User: How does this nanobody sit on its target, a Roadblock/LC7 domain-containing protein from Bacteroidota?

Target: MKITAFRLGNIVSLAYDPERYGVIISMDLSGQIHLSNKETPDDIRDTIGIEVTEKLLSKFGCETAIYINGTEIIISFSGKRVTVTIDGVSYQISFLHQLQNIFYVNTGQELIDLDRLIYLIHK

Starting nanobody: QVQLQESGGGSVQAGGSLTLSCAASGYTDSFGIMGWFRQAPGKENEGVAAIWLFNGRTTYADSVKGRFTISRDNAKDTVYLRMNSLKPEDTAIYYCASLDLYYGRGSRKFYWGQGTQVTVSS

The two are predicted to dock like this:
Amino acid sequence: MKITAFRLGNIVSLAYDPERYGVIISMDLSGQIHLSNKETPDDIRDTIGIEVTEKLLSKFGCETAIYINGTEIIISFSGKRVTVTIDGVSYQISFLHQLQNIFYVNTGQELIDLDRLIYLIHK
Amino acid sequence: QVQLQESGGGSVQAGGSLTLSCAASGYTDSFGIMGWFRQAPGKENEGVAAIWLFNGRTTYADSVKGRFTISRDNAKDTVYLRMNSLKPEDTAIYYCASLDLYYGRGSRKFYWGQGTQVTVSS
């Protein structure tokens, strides 16, 4: 899985309404998706990534220092720069789906509790 | 530095049409996406339509699909929202907005116009 590719479970927004987040809950081979906050389908090409900020991670209850399955993951902020460090190897990222994908690839687990997030978005 | 100027708002009867325009000036070569938002009385802002400036791809809110068309001029400094089959529910202040191109690591900045009133009477 490419770190920059969208997948099921990624948190994204639509370009026409970039401040409203949704979780990708279905995706077909044509690029049709469903987001957790809408009943109607969308096109994956109309999605945009969400900028990672310290405030955003705090809102989602995401810790910035995580040890799991013998792997250490540190998320660091310096100005607008976001760095993910995995066992001493650093990656620069911009978007939440990239962070989700790096974490999943290295741990086999989701960084963010998607069931809880879907509940909070629909609330 | 960057300015967005809306025009074309007004009053029409239900079923009518209006075309909104948004002219961008200043340092605009970083714009990646332009679009329209609206705010009805007592409601939150909602996104209406967007266009990617590099390739002209468009996308729309469900509430306006098939009735509204976003487009742009050849110079990529003016976008239009053609609104057909207008309903009283479309009554709102319409804002032009732009989203800058990503600053390396995906930083973004929104620019907003001052808004133009659209009123649709039944």
């Amino acid at each position: 899985m490419k770190i920059t590719a969208f997948r099921l479970g990624n948190i994204v927004s639509l370009a026409y309404d970039p401040e409203r987040y949704g979780v990708i809950i279905s995706m077909d081979l044509s690029g049709q998706i469903h987001l957790s906050n809408k009943e109607t389908p969308d096109d994956i090409r109309d999605t945009i990534g969400i900028e990672v900020t310290e405030k955003l991670l705090s809102k989602f209850g995401c810790e910035t220092a995580i040890y799991i399955n013998g792997t250490e993951i540190i998320i660091s902020f310096s100005g607008k720069r976001v760095t993910v460090t995995i066992d001493g190897v650093s990656y620069q990222i911009s978007f939440l789906h990239q962070l989700q994908n790096i974490f999943y690839v290295n741990t086999g687990q989701e960084l963010i509790d998607l069931d809880r997030l879907i509940y909070l978005i629909h609330k | 530095q960057v300015q967005l100027q809306e025009s074309g708002g007004g009053s029409v009867q239900a079923g009518g049409s209006l075309t909104l325009s948004c002219a961008a000036s200043g340092y605009t070569d970083s714009f990646g996406i332009m679009g329209w938002f609206r705010q009805a009385p007592g409601k939150e802002n909602e996104g209406v339509a967007a266009i990617w400036l590099f390739n002209g791809r468009t996308t729309y809110a469900d509430s306006v699909k098939g009735r509204f068309t976003i487009s742009r001029d050849n110079a990529k400094d003016t976008v239009y929202l053609r609104m057909n089959s207008l309903k009283p529910e479309d009554t709102a202040i319409y804002y032009c907005a732009s989203l800058d191109l990503y600053y390396g690591r995906g930083s973004r900045k929104f620019y907003w116009g001052q808004g133009t009133q659209v009123t649709v009477s039944s």

Model: With each chain numbered sequentially, CDR2 lies against target A15, Y16 and D46, while CDR3 reaches target P18, G49 and S94. The framework also contributes, with D62 forming a salt bridge to target K38. All structures and outcomes here, however believable, are computed rather than measured.

User: What does W52K do?

Model: Binder W52, in CDR2, rests against target A15 and D46. The substitution is computed to be strongly unfavorable, and no reliable pose emerges. Lysine could pair with an aspartate, but probably cannot replace the ring's broad packing surface.

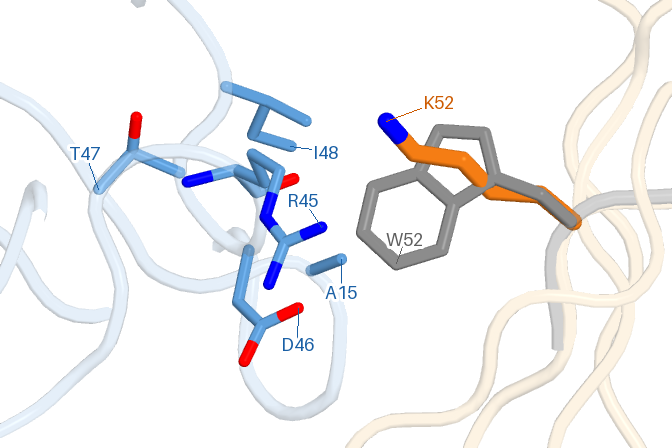
W52K overlaid on the earlier pose, with the old side chain gray, the new one orange, and target residues including A15 and D46 blue. The close-ups each come from a single predicted structure, whose polar contacts are dashed; some don't hold up in repeat predictions, and the text doesn't count them.

User: And I33S+R57G+R108L?

Model: Binder I33 grazes target A15 and I48. Binder R57 forms salt bridges with target D43 and D46 beside R45, and binder R108 hydrogen-bonds to the target's G49 backbone. This mutant is computed to be highly unfavorable. Its placement is uncertain, plausibly because both arginines' polar contacts disappear.

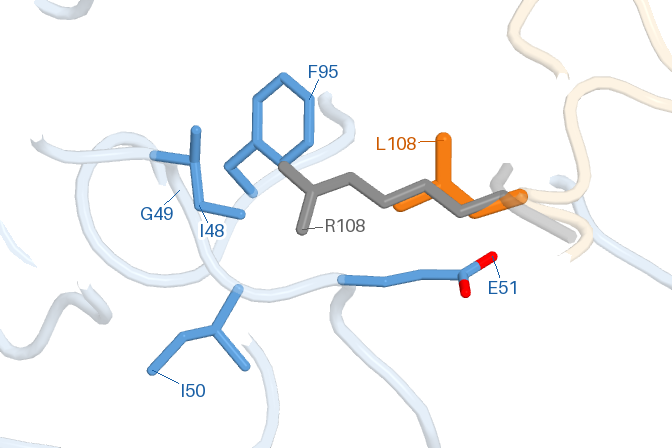
R108L overlaid on the earlier pose near target G49 and E51.

User: What about R57E+G104D+F110Y?

Model: Besides the salt-bridging R57, this changes binder G104, which brushes target S94, and F110, which lies against target P18 and E19. The computed effect is very unfavorable, with no dependable pose. Glutamate may repel target D43 and D46, though its effect isn't isolated.

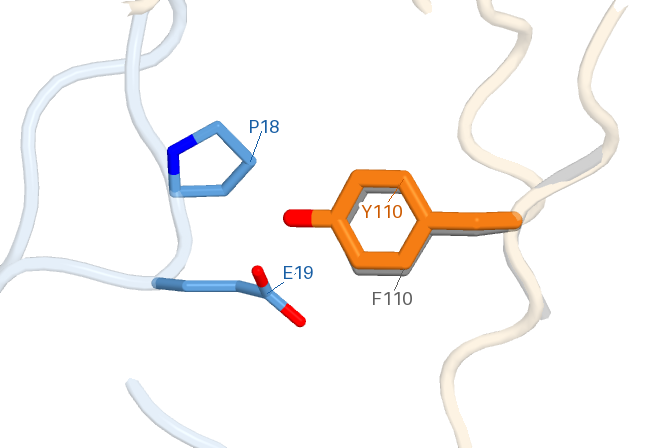
F110Y overlaid on the earlier pose beside target P18 and E19.

User: How does I33A+W52F+T58A fare?

Model: Binder W52 packs against target A15 and D46, while I33 only skims target A15 and I48, and T58 target D46. The combination is computed to be roughly neutral, so the starting sequence remains the working design. Binder F52 keeps the tryptophan's partners and adds target I48, A33 has no steady contact, and A58 stays marginal. Small gains and losses may cancel.

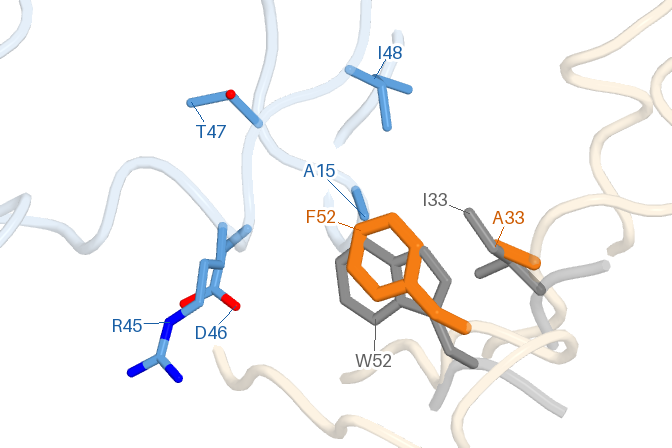
W52F and I33A with target A15, D46 and I48.

User: What happens with R57D+G106R+R108L?

Model: Binder R57 pairs with the target aspartates, G106 bonds through its backbone to target S94, and R108 bonds to target G49. Together the substitutions are computed to be strongly unfavorable. No clear pose forms; charge reversal, crowding and a lost hydrogen bond are all possible causes.

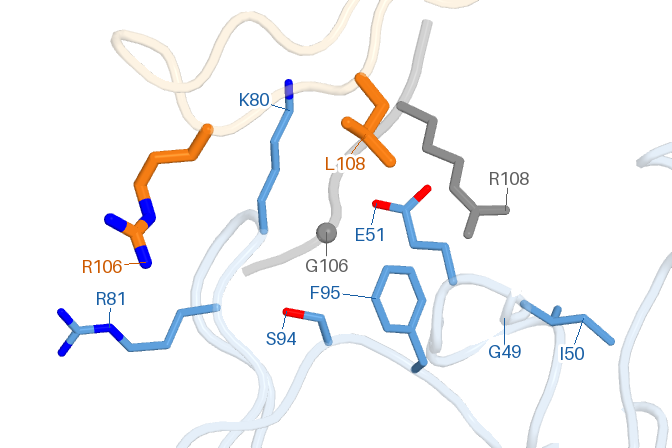
R108L and G106R overlaid on the earlier pose near target G49 and S94.

User: And R57H+T59D+G106S?

Model: Binder T59 touches target Y16 and hydrogen-bonds to D46, a partner it shares with binder R57, while G106 engages target S94. This mutant is also computed to be highly unfavorable and cannot be placed reliably. Removing positive charge while adding an acid probably suits the acidic patch poorly.

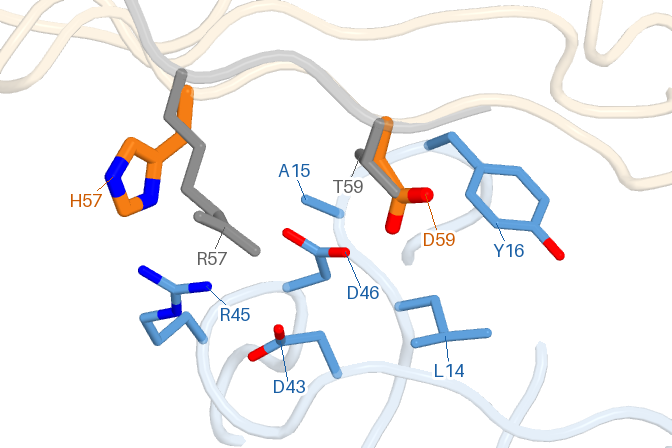
R57H and T59D overlaid on the earlier pose near target Y16, D43 and D46.

User: What does Y103S do?

Model: Binder Y103, in CDR3, has no lasting target contact. Serine is computed to be favorable and enters the working design. It makes no steady contact either, but binder R108 gains packing and a backbone hydrogen bond with target E51. The smaller residue may let the loop settle differently.

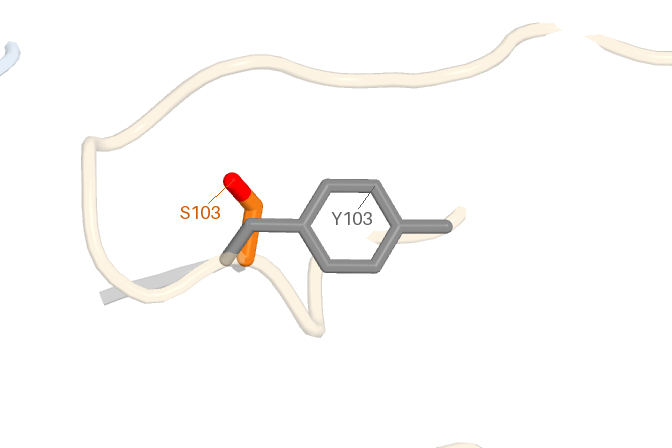
Y103S, with no target residue close enough to draw.

User: What about L99P?

Model: Binder L99, in CDR3, leans on target P18. Proline here is computed to be very unfavorable, leaving the pose unresolved. It may both remove that packing and distort the loop's base.

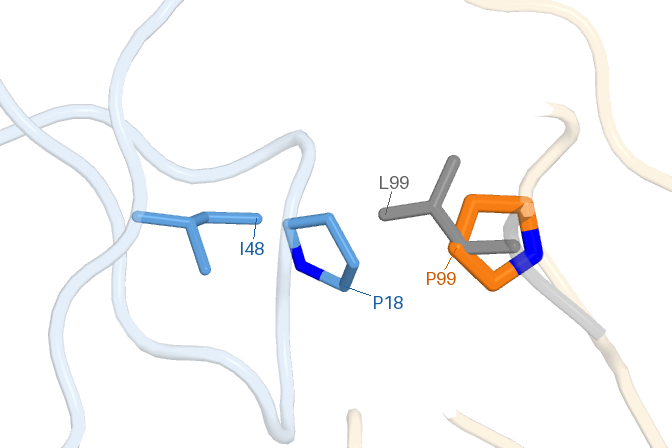
L99P overlaid on the earlier pose near target P18 and I48.

User: And R57Y+R105W+G106R?

Model: Binder R57 holds its salt bridges, while R105 now only grazes target K80 and R81, and G106 target E51. The computed outcome is strongly unfavorable, without a trustworthy pose. Lost charge pairing is a likely contributor, though extra bulk in CDR3 could matter too.

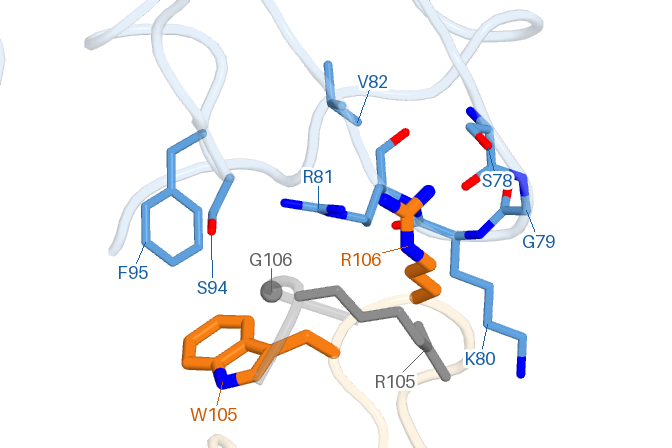
R105W and G106R overlaid on the earlier pose near target K80, R81 and S94.

User: How does W52Y+R105T compare?

Model: Binder W52 now rests on target A15, and R105 lightly touches target K80 and R81. The pair is computed to be unfavorable. Binder Y52 keeps target A15 and hydrogen-bonds to the target's R45 backbone, binder I33 gains packing on A15, and T105 makes no steady contact. These contacts don't explain the decline.

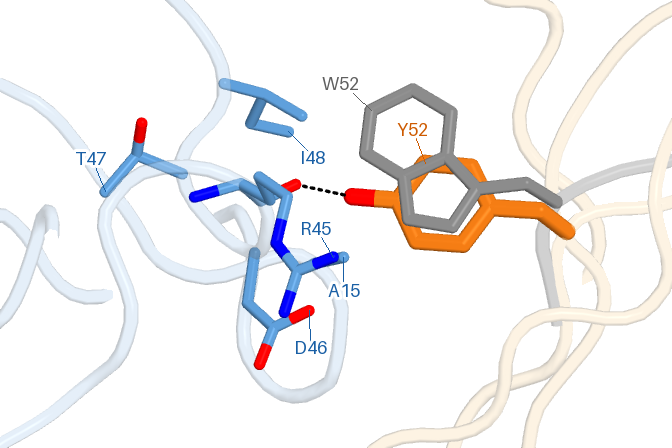
W52Y with target A15 and R45.

User: What about I33L+T59S+F110L?

Model: Binder I33 skims target A15 and I48, T59 contacts target Y16 and bonds to D46, and F110 covers target P18. This set is computed to be unfavorable. Binder L33 packs against target A15, but S59 lacks the hydrogen bond, L110 shifts to target E19, and R108 leaves target F95. Those losses may outweigh the new packing.

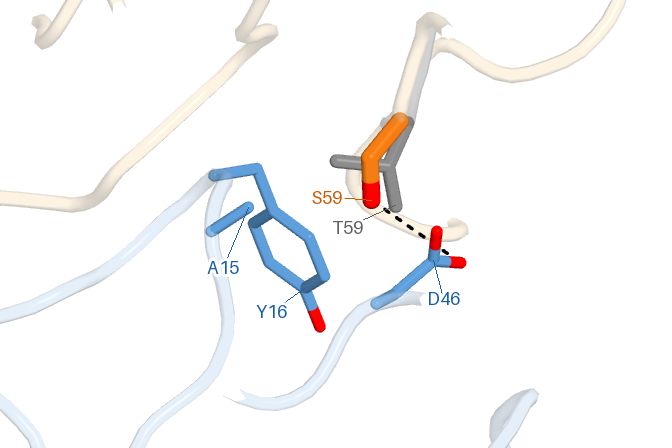
T59S with target Y16 and D46.

User: And T59P alone?

Model: Binder T59 offers packing against target Y16 and D46, plus that hydrogen bond. The substitution is computed to be about neutral and isn't kept. Proline preserves the packing without the bond, while binder W52 gains a hydrogen bond to target D46, perhaps compensating.

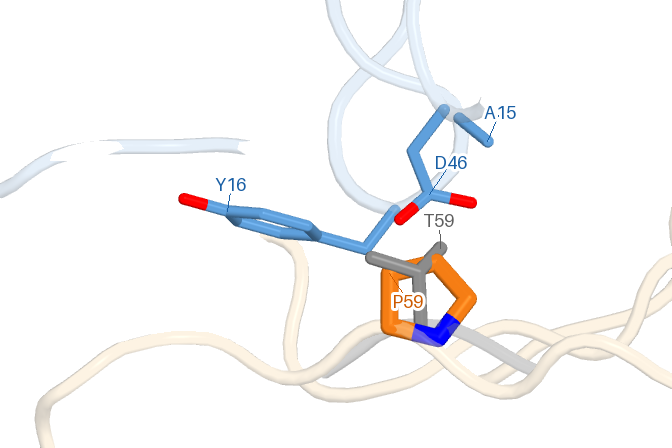
T59P with target A15, Y16 and D46.

User: What does R108V do?

Model: Binder R108 hydrogen-bonds with target G49 and E51 and lies against E51 and F95. Valine is computed to be highly unfavorable, and no convincing pose remains. A short, nonpolar side chain presumably lacks the reach and hydrogen-bond donors this site calls for.

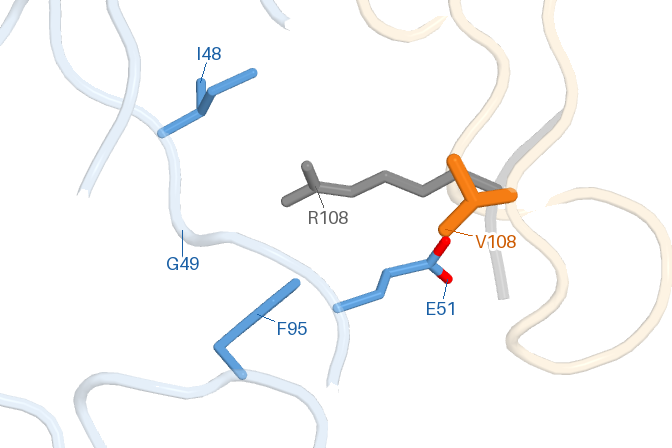
R108V overlaid on the earlier pose near target G49, E51 and F95.

User: How about W52F+F54D?

Model: Binder W52 sits on target A15, while F54 has no stable contact. Computed to be favorable, the pair joins Y103S in the working design. Binder F52 fits against target A15, D46 and I48, binder I33 gains packing on A15, and D54 has no steady partner. The smaller ring may fit better, but W52F earlier appears in a neutral mutant, so F54D could contribute.

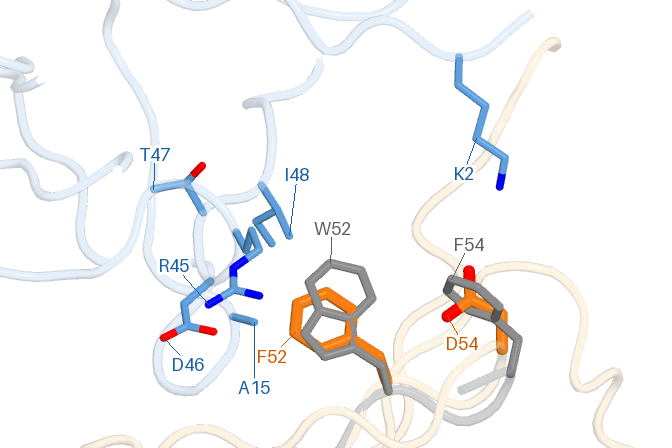
W52F and F54D with target A15, D46 and I48.

User: And A50I+L101G?

Model: Binder A50 nestles against target A15 and Y16, and L101 against target I48. The computed result is very unfavorable, with no reliable placement. Isoleucine may overfill a tight space, while glycine gives up hydrophobic packing.

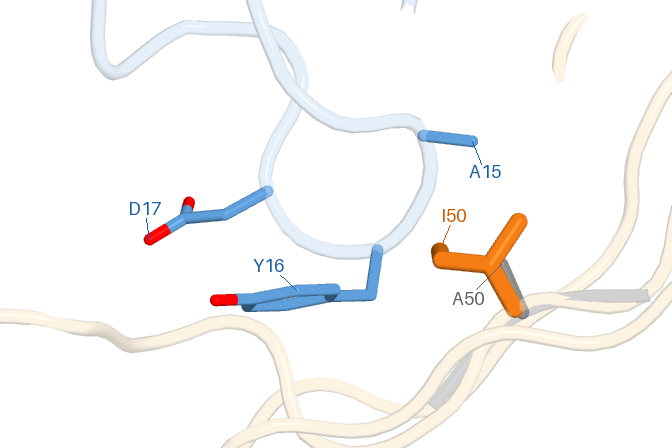
A50I overlaid on the earlier pose near target A15 and Y16.

User: What about L101I+Y102D+R105T?

Model: Binder L101 touches target I48, Y102 has no steady partner, and R105 brushes target K80 and R81. This mutant is computed to be favorable and becomes the working design. Binder I101 spans target I48 and F95, T105 meets target K80, and D102 makes no stable contact. The backbones of binder S103 and G104 now bond to target S94, and R108 to target S13, although some packing elsewhere is lost. Less positive charge near target K80 and R81 may help seat the loop, but no single substitution can take the credit.

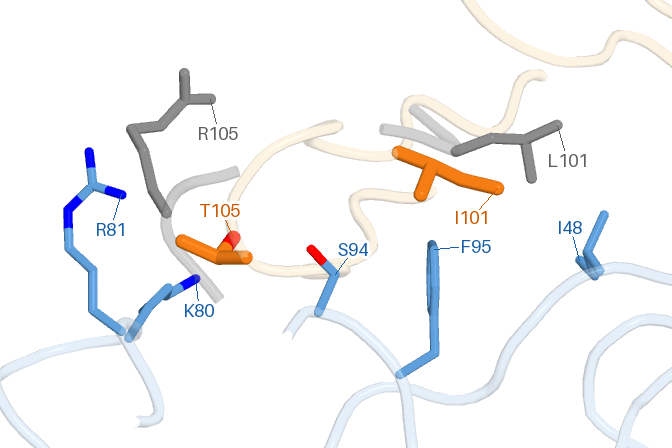
R105T and L101I with target I48, K80, R81 and F95.

User: Which design comes out best, and what does this target want?

Model: The best carries W52F+F54D+L101I+Y102D+Y103S+R105T: QVQLQESGGGSVQAGGSLTLSCAASGYTDSFGIMGWFRQAPGKENEGVAAIFLDNGRTTYADSVKGRFTISRDNAKDTVYLRMNSLKPEDTAIYYCASLDIDSGTGSRKFYWGQGTQVTVSS

It is computed to be far more favorable than the start, with a confidently predicted interface.

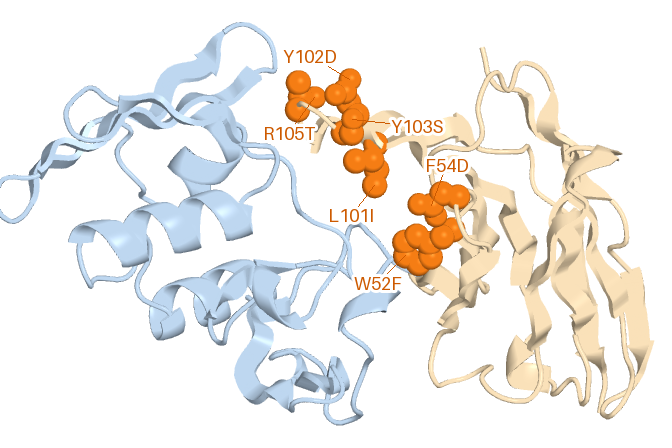
The final complex, with the target pale blue, the binder pale orange, and side chains that differ from the start as orange spheres.

In CDR2, the predictions favor a small A50 and an aromatic F52 against target A15, and a positive R57 facing target D43 and D46. Binder position 59 packs against target Y16 and accepts threonine or proline. The evidence for A50 and R57 comes only from combined substitutions.

In CDR3, they favor the long, hydrogen-bonding R108, hydrophobic L99 and F110 on target P18, I101 against target I48 and F95, and a small serine at 103. They argue against lysine at 52, proline at 99, nonpolar replacements for R108 and, less directly, bulk at 50 or acids facing the target's aspartates.